Side-chain swaps in a minibinder against a cold-shock domain

An exposed phenylalanine, flanked by a tyrosine and a second phenylalanine, marks the β-sheet site of the target, a cold-shock domain (CSD) containing protein. All structures here are computed, so every effect on binding is a prediction rather than a measurement.

Target sequence: MEEINALIGPSLGKSPTKQPKAKRKPGVVISFDANKGYGFIKGHGRSIFFHINECDEMDTVNIPVGERVSYEVGKDSSGKRCAVNVKSEAKR

Starting minibinder, 64 residues: SNLAERLQRLINDLMRMIDNGIRAEAKKQGGTLSEVDMRRVIDANSDRANDALDEFDEAAARES

A model of the two together, with the target as the first chain:
């Protein structure tokens, strides 16, 4: 459990603005298999595998081809490259 | 649009490869895979899929 201190800003709280921890990338779902729980996202010039376990705040029962998403490039627990923290952007 | 069509064909082929692997493993186990075993088969093939996509992306870049 992440315990946010009730005291706002007693430590630093002022993180450097020039060092973002992770960059979110835009992409489009180009393929998805609901029965097996995986698919592929096309980003800018590259395509990447994703598993539904990495989807957050998304309906993973029916992800249509063409769904606009955002994601980060990371590795799963087995060390393989995949899209992580995948979120739908179509409803915004 | 020609690259987009070729990418889609590659993606379809990769998904068929993964499906064949799942079907082969399910056959060995009597026709049903647990969620854990299905995930294991998908993970075992994801490296191949990513490698094929990397080769496709490199070839596409060389055409431009």
């Amino acid at each position: 459990m992440e315990e946010i201190n009730a005291l706002i800003g007693p430590s630093l709280g002022k993180s450097p603005t020039k060092q973002p921890k992770a960059k979110r990338k835009p992409g489009v779902v180009i393929s998805f298999d609901a029965n097996k729980g995986y698919g592929f996202i096309k980003g800018h010039g590259r395509s990447i595998f994703f598993h539904i376990n990495e989807c957050d705040e998304m309906d993973t029962v029916n992800i249509p081809v063409g769904e606009r998403v955002s994601y980060e490039v990371g590795k799963d627990s087995s060390g393989k490259r995949c899209a992580v923290n995948v979120k739908s952007e179509a409803k915004r | 649009s020609n690259l987009a069509e070729r990418l889609q064909r590659l993606i379809n082929d990769l998904m068929r490869m993964i499906d064949n692997g799942i079907r082969a493993e399910a056959k060995k186990q009597g026709g049903t895979l647990s969620e854990v075993d299905m995930r294991r088969v998908i993970d075992a093939n994801s490296d191949r899929a990513n490698d094929a996509l990397d080769e496709f992306d490199e070839a596409a870049a060389r055409e431009s």

That phenylalanine is target F40, and its aromatic neighbours are Y38 and F49. Two binder helices lie across them and reach a rim that includes target K36, H51, K80 and R81. Each step swaps binder residues in the baseline, the best design so far, and is judged against it.

1. N50L/D57V replaces two polar residues of helix 2, which hydrogen-bond to the backbone of target R81 and S47, respectively. The variant is predicted to bind far worse and cannot be placed reliably on the target. Neither new side chain can form hydrogen bonds, a likely cause, though the two effects cannot be separated.

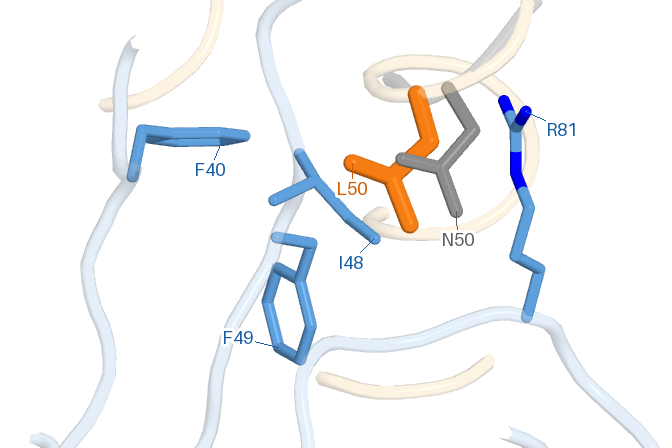
N50L laid onto the baseline pose, with the old side chain in gray, the new one in orange and target F40, I48, F49 and R81 in blue. The close-ups each come from a single predicted structure, whose polar contacts are dashed; the text follows the consensus of the predictions, so the two can differ.

2. R39K/N50W alters the helix 2 arginine resting against target H51 and the asparagine bonded to target R81. The pair is predicted to diminish binding. K39 keeps the H51 contact, while W50 lies against target F49 and K80 without the backbone bond, suggesting that added bulk does not repay its loss.

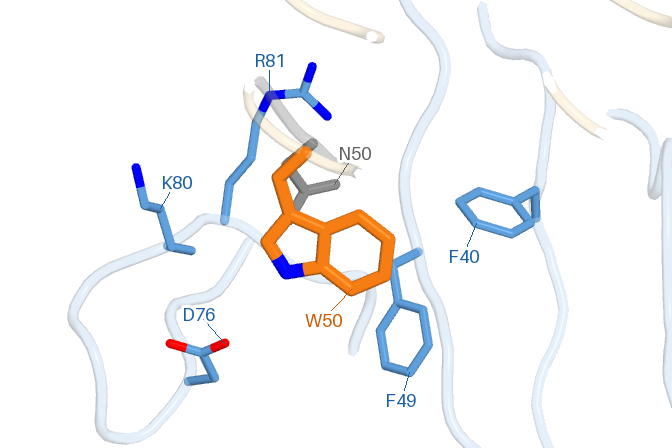
N50W among target F40, F49, D76, K80 and R81.

3. L53I reshapes a helix 2 residue that touches target F40 and S47. This design is predicted to bind worse. Isoleucine meets the same partners, so the contacts do not explain the result; its β-branched shape may suit the helix or the site less well.

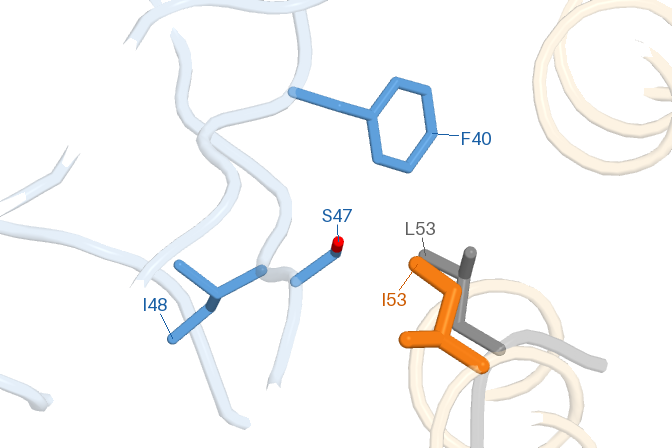
L53I beside target F40, S47 and I48.

4. In helix 1, L7W enlarges a leucine lying against target I30 and K42. The swap is predicted to diminish binding. Tryptophan retains I30 but loses K42, perhaps because its rigid rings cannot settle against both.

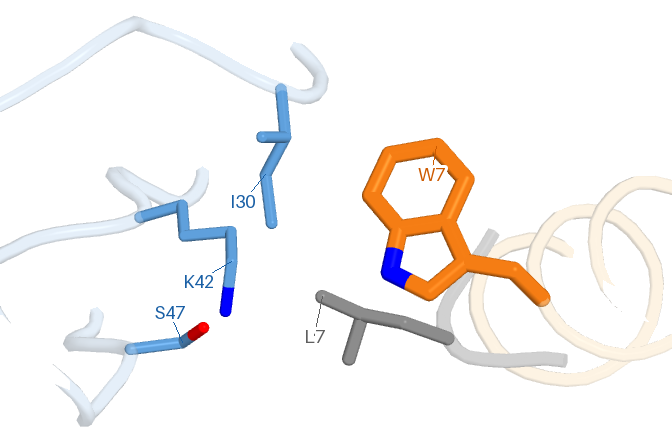
L7W near target I30, K42 and S47.

5. D43Y replaces a helix 2 aspartate that sits close to another acid, target D76. It is predicted to boost binding and enters the baseline. The tyrosine rests against target F49 and H51, so the gain plausibly combines relief of charge repulsion with new packing.

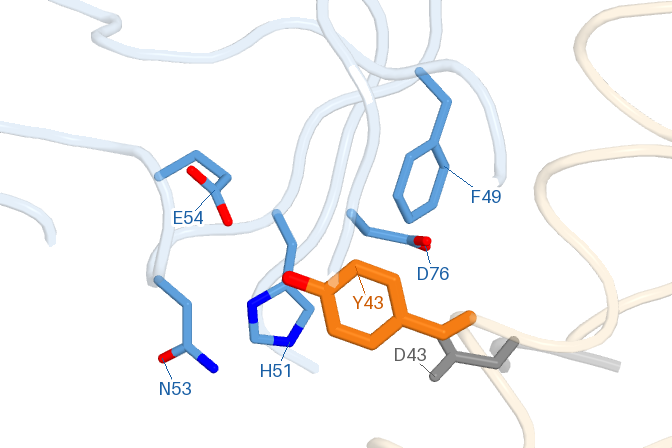
D43Y with target F49, H51, N53, E54 and D76.

6. I11V/D47G trims a helix 1 residue touching target I30 and F40, and removes a helix 2 salt bridge to target K80. The variant is predicted to bind better, and both swaps are kept. V11 holds the same partners, while G47 only grazes K80. Elsewhere, binder Q8 gains a hydrogen bond to the I30 backbone and binder L53 reaches target I48. Smaller side chains may let the helices seat better, but this step cannot credit either swap alone.

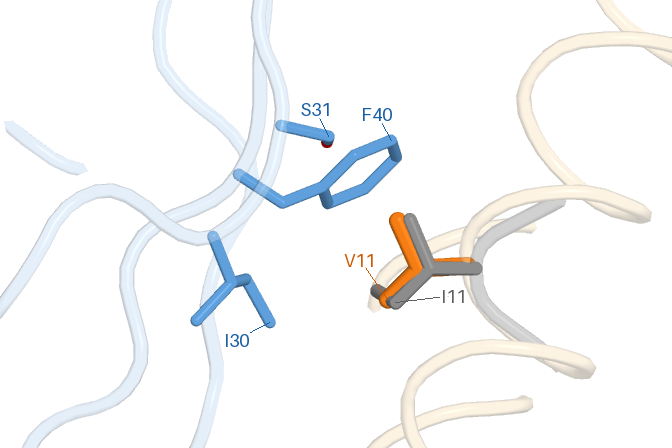
I11V beside target I30, S31 and F40.

7. R39D/Y43L changes two helix 2 neighbours of target H51, the second of which also touches target F49. Together they are predicted to boost binding, and they join the baseline. D39 hydrogen-bonds to H51 and L43 keeps both of the tyrosine's partners, although binder M15 loses a contact with target S31 and a backbone hydrogen bond to target Y38. The new bond, a better fit of leucine, or both may outweigh these losses.

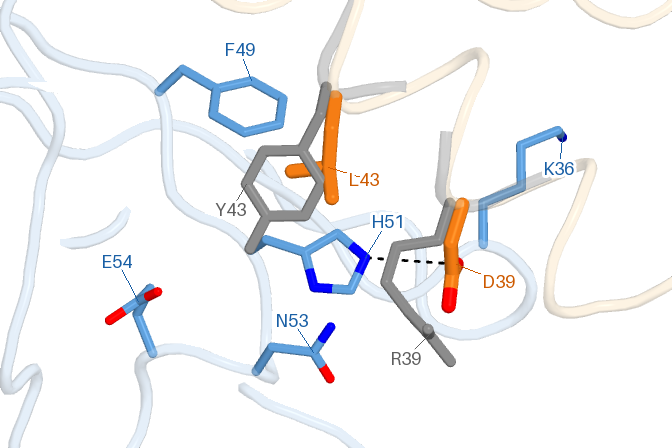
R39D/Y43L with target K36, F49, H51, N53 and E54.

8. L14R puts a charge where a helix 1 leucine leans on target F40. The design is predicted to bind far worse. Arginine finds no lasting partner on the target, binder D51 loses its salt bridge to target K80, and binder L53 parts from target I48. A charge beside the aromatic ring probably unsettles the wider interface.

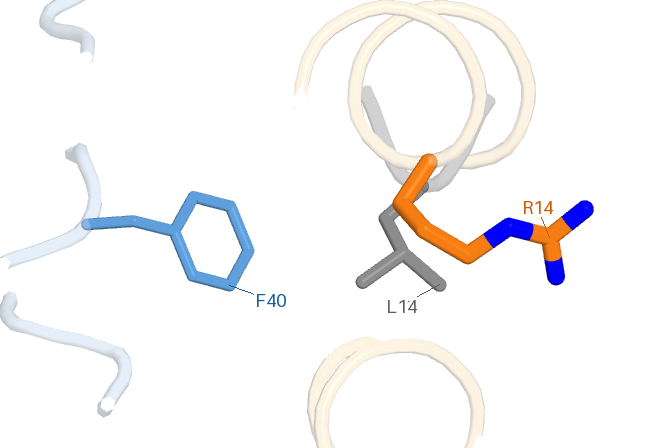
L14R next to target F40.

9. G47D returns aspartate to the helix 2 position where glycine scarcely reaches target K80. The reversal is predicted to diminish binding. D47 regains its salt bridge to K80, but binder D51 loses its own. The acids seem to compete for one lysine, and the result supports a contribution from glycine in step 6.

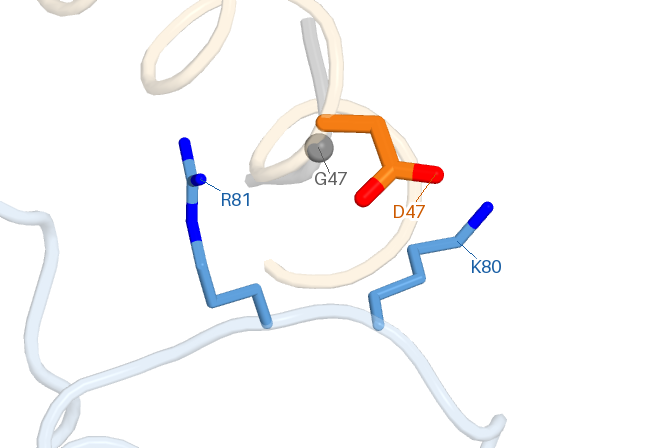
G47D near target K80 and R81.

10. I18K/L53R introduces positive charges at a helix 1 contact with target Y38 and a helix 2 contact with target F40, S47 and I48. The pair is predicted to diminish binding sharply, and no dependable bound arrangement emerges. Burying charge on the aromatic face is probably costly, though either swap could be responsible.

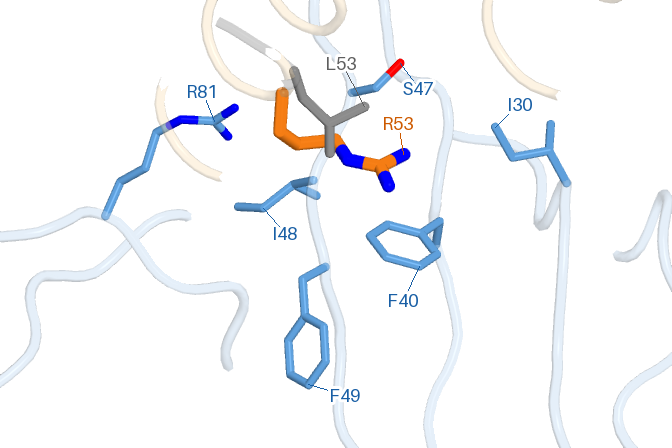
L53R laid onto the baseline pose, with target I30, F40, S47, I48, F49 and R81.

11. M15D/L53V replaces the helix 1 methionine spanning target D33, Y38 and F40, and shortens the leucine over target F40, S47 and I48. Predicted to bind far worse, this variant has no well-defined position on the target. D15 would bring an acid close to D33, and valine shares the β-branching of the isoleucine in step 3, so both may contribute.

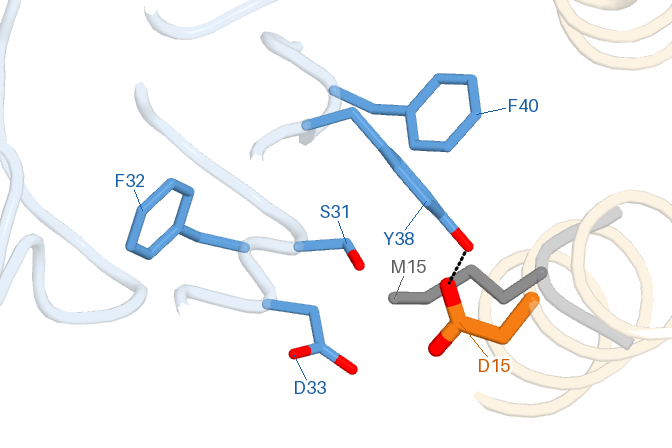
M15D among target S31, F32, D33, Y38 and F40.

12. M15W/D39S exchanges that same methionine for a larger residue and replaces the aspartate bonded to target H51. The design is predicted to bind about as well, and the baseline stands. W15 keeps methionine's partners, adds target S31, F32 and G39, and hydrogen-bonds to S31. However, S39 only brushes H51, binder L7 and Q8 let go of target I30, and binder I22 leaves target K36. Gains and losses may cancel.

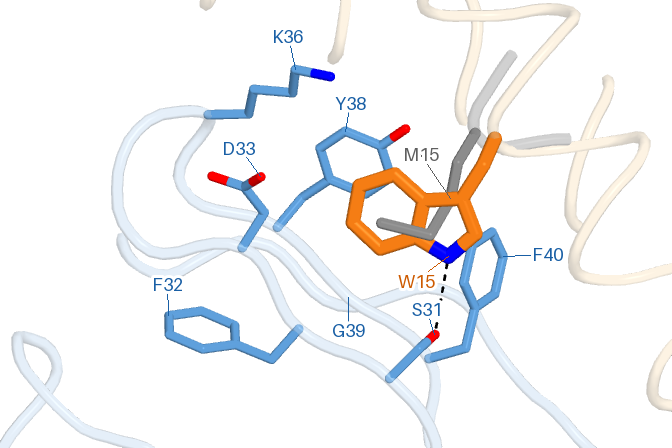
M15W with target S31, F32, D33, K36, Y38, G39 and F40.

13. Q8M/N50I removes an amide from each helix: Q8 bonds to the target backbone at I30, and N50 now does so at F49 and R81. The swaps are predicted to diminish binding greatly, leaving the binder's placement uncertain. As in step 1, the likely cost is backbone groups deprived of hydrogen-bond partners, although N50 is again not changed alone.

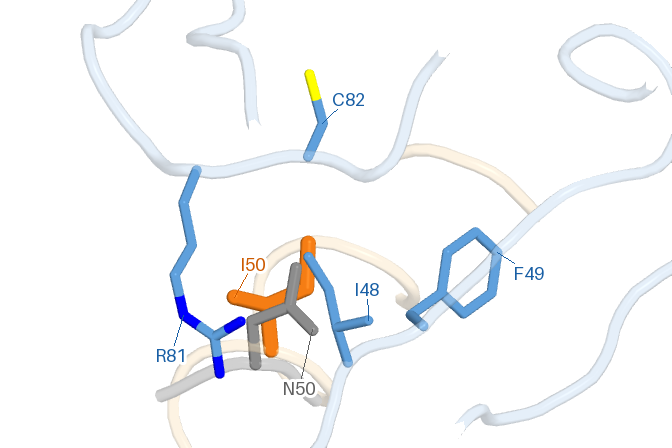
N50I laid onto the baseline pose, near target I48, F49, R81 and C82.

14. In helix 2, L43R/D54L changes the leucine against target F49 and H51 and the aspartate salt-bridged to target R46 and R81. The variant is predicted to bind far worse. R43 hydrogen-bonds to H51 but abandons F49, L54 hardly meets either target arginine, and binder N50 no longer nestles against R81. Lost packing and lost charge pairing probably outweigh the new bond.

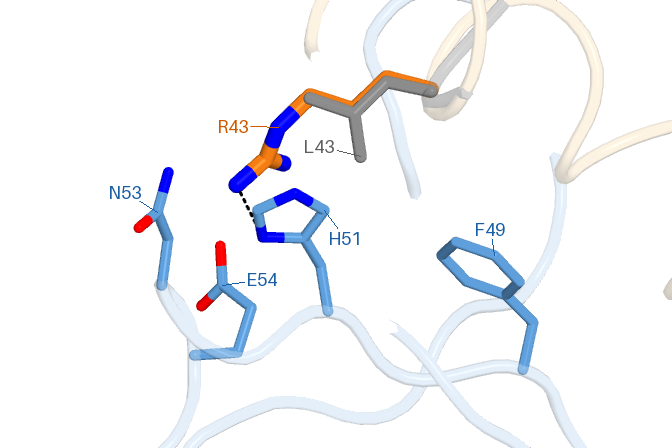
L43R beside target F49, H51, N53 and E54.

15. L43A, on its own, shortens the leucine touching target F49 and H51. The result is predicted to bind worse. Alanine makes no persistent target contact, and the bridge from binder D51 to target K80 disappears. Merely lacking a charge thus seems insufficient here; the side chain apparently needs to reach F49.

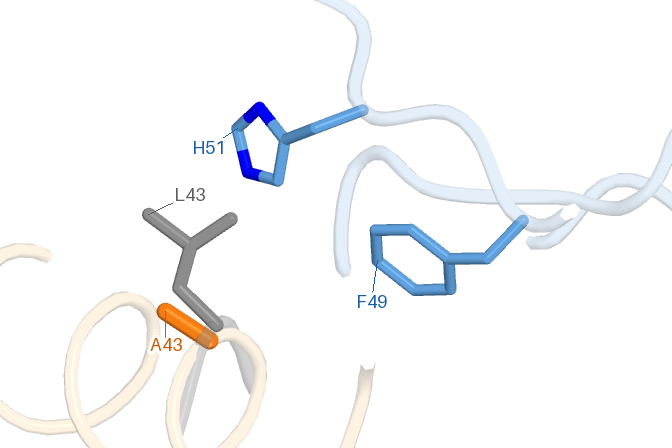
L43A facing target F49 and H51.

16. V11W/A49I enlarges two small residues, one on each helix, that both touch target F40. This is predicted to diminish binding severely, and the complex cannot be modelled with confidence. Crowding around the ring, from either side or both, is the likely reason.

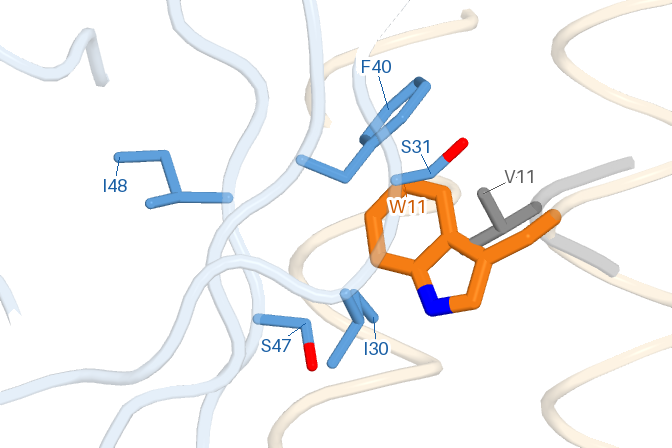
V11W laid onto the baseline pose, with target I30, S31, F40, S47 and I48.

The best design is the baseline from step 7, which differs from the start by I11V/R39D/D43L/D47G. It is predicted to bind far better than the start, with a confidently modelled interface.

Final sequence: SNLAERLQRLVNDLMRMIDNGIRAEAKKQGGTLSEVDMDRVILANSGRANDALDEFDEAAARES

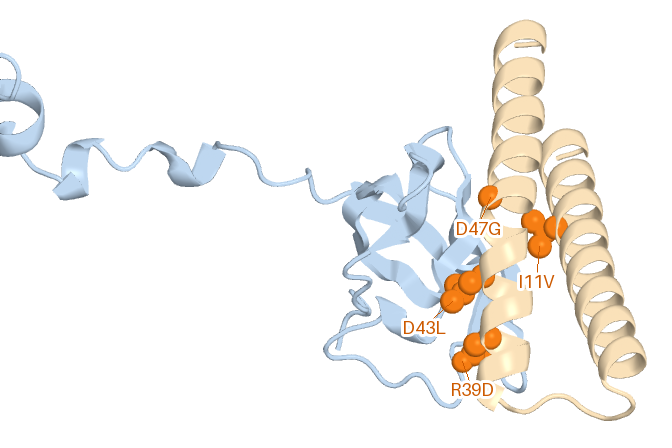
The final complex, with the target in pale blue, the binder in pale orange and side chains that differ from the start as orange spheres.

The predictions favor a close-fitting nonpolar cover for the target's aromatic face. Binder V11, L14, M15, A49 and L53 surround target F40, while binder I18, I42 and L43 extend the cover over target Y38 and F49. Leucine is preferred to tryptophan at binder position 7 and to isoleucine at 53, and position 43 does best with an uncharged side chain large enough to reach F49.

Around this core, the models favor specific polar partners: binder Q8, N50 and D57 for the target backbone, D39 for target H51, and D19, D51 and D54 for the target's basic rim. Support for these comes from modelled contacts and paired swaps rather than isolated changes. The predictions argue against charges on the aromatic face, enlarging binder positions 11 and 49 together, nonpolar replacements for the backbone-bonding residues, and aspartate at binder position 43 or at 47, where glycine leaves target K80 free to pair with binder D51.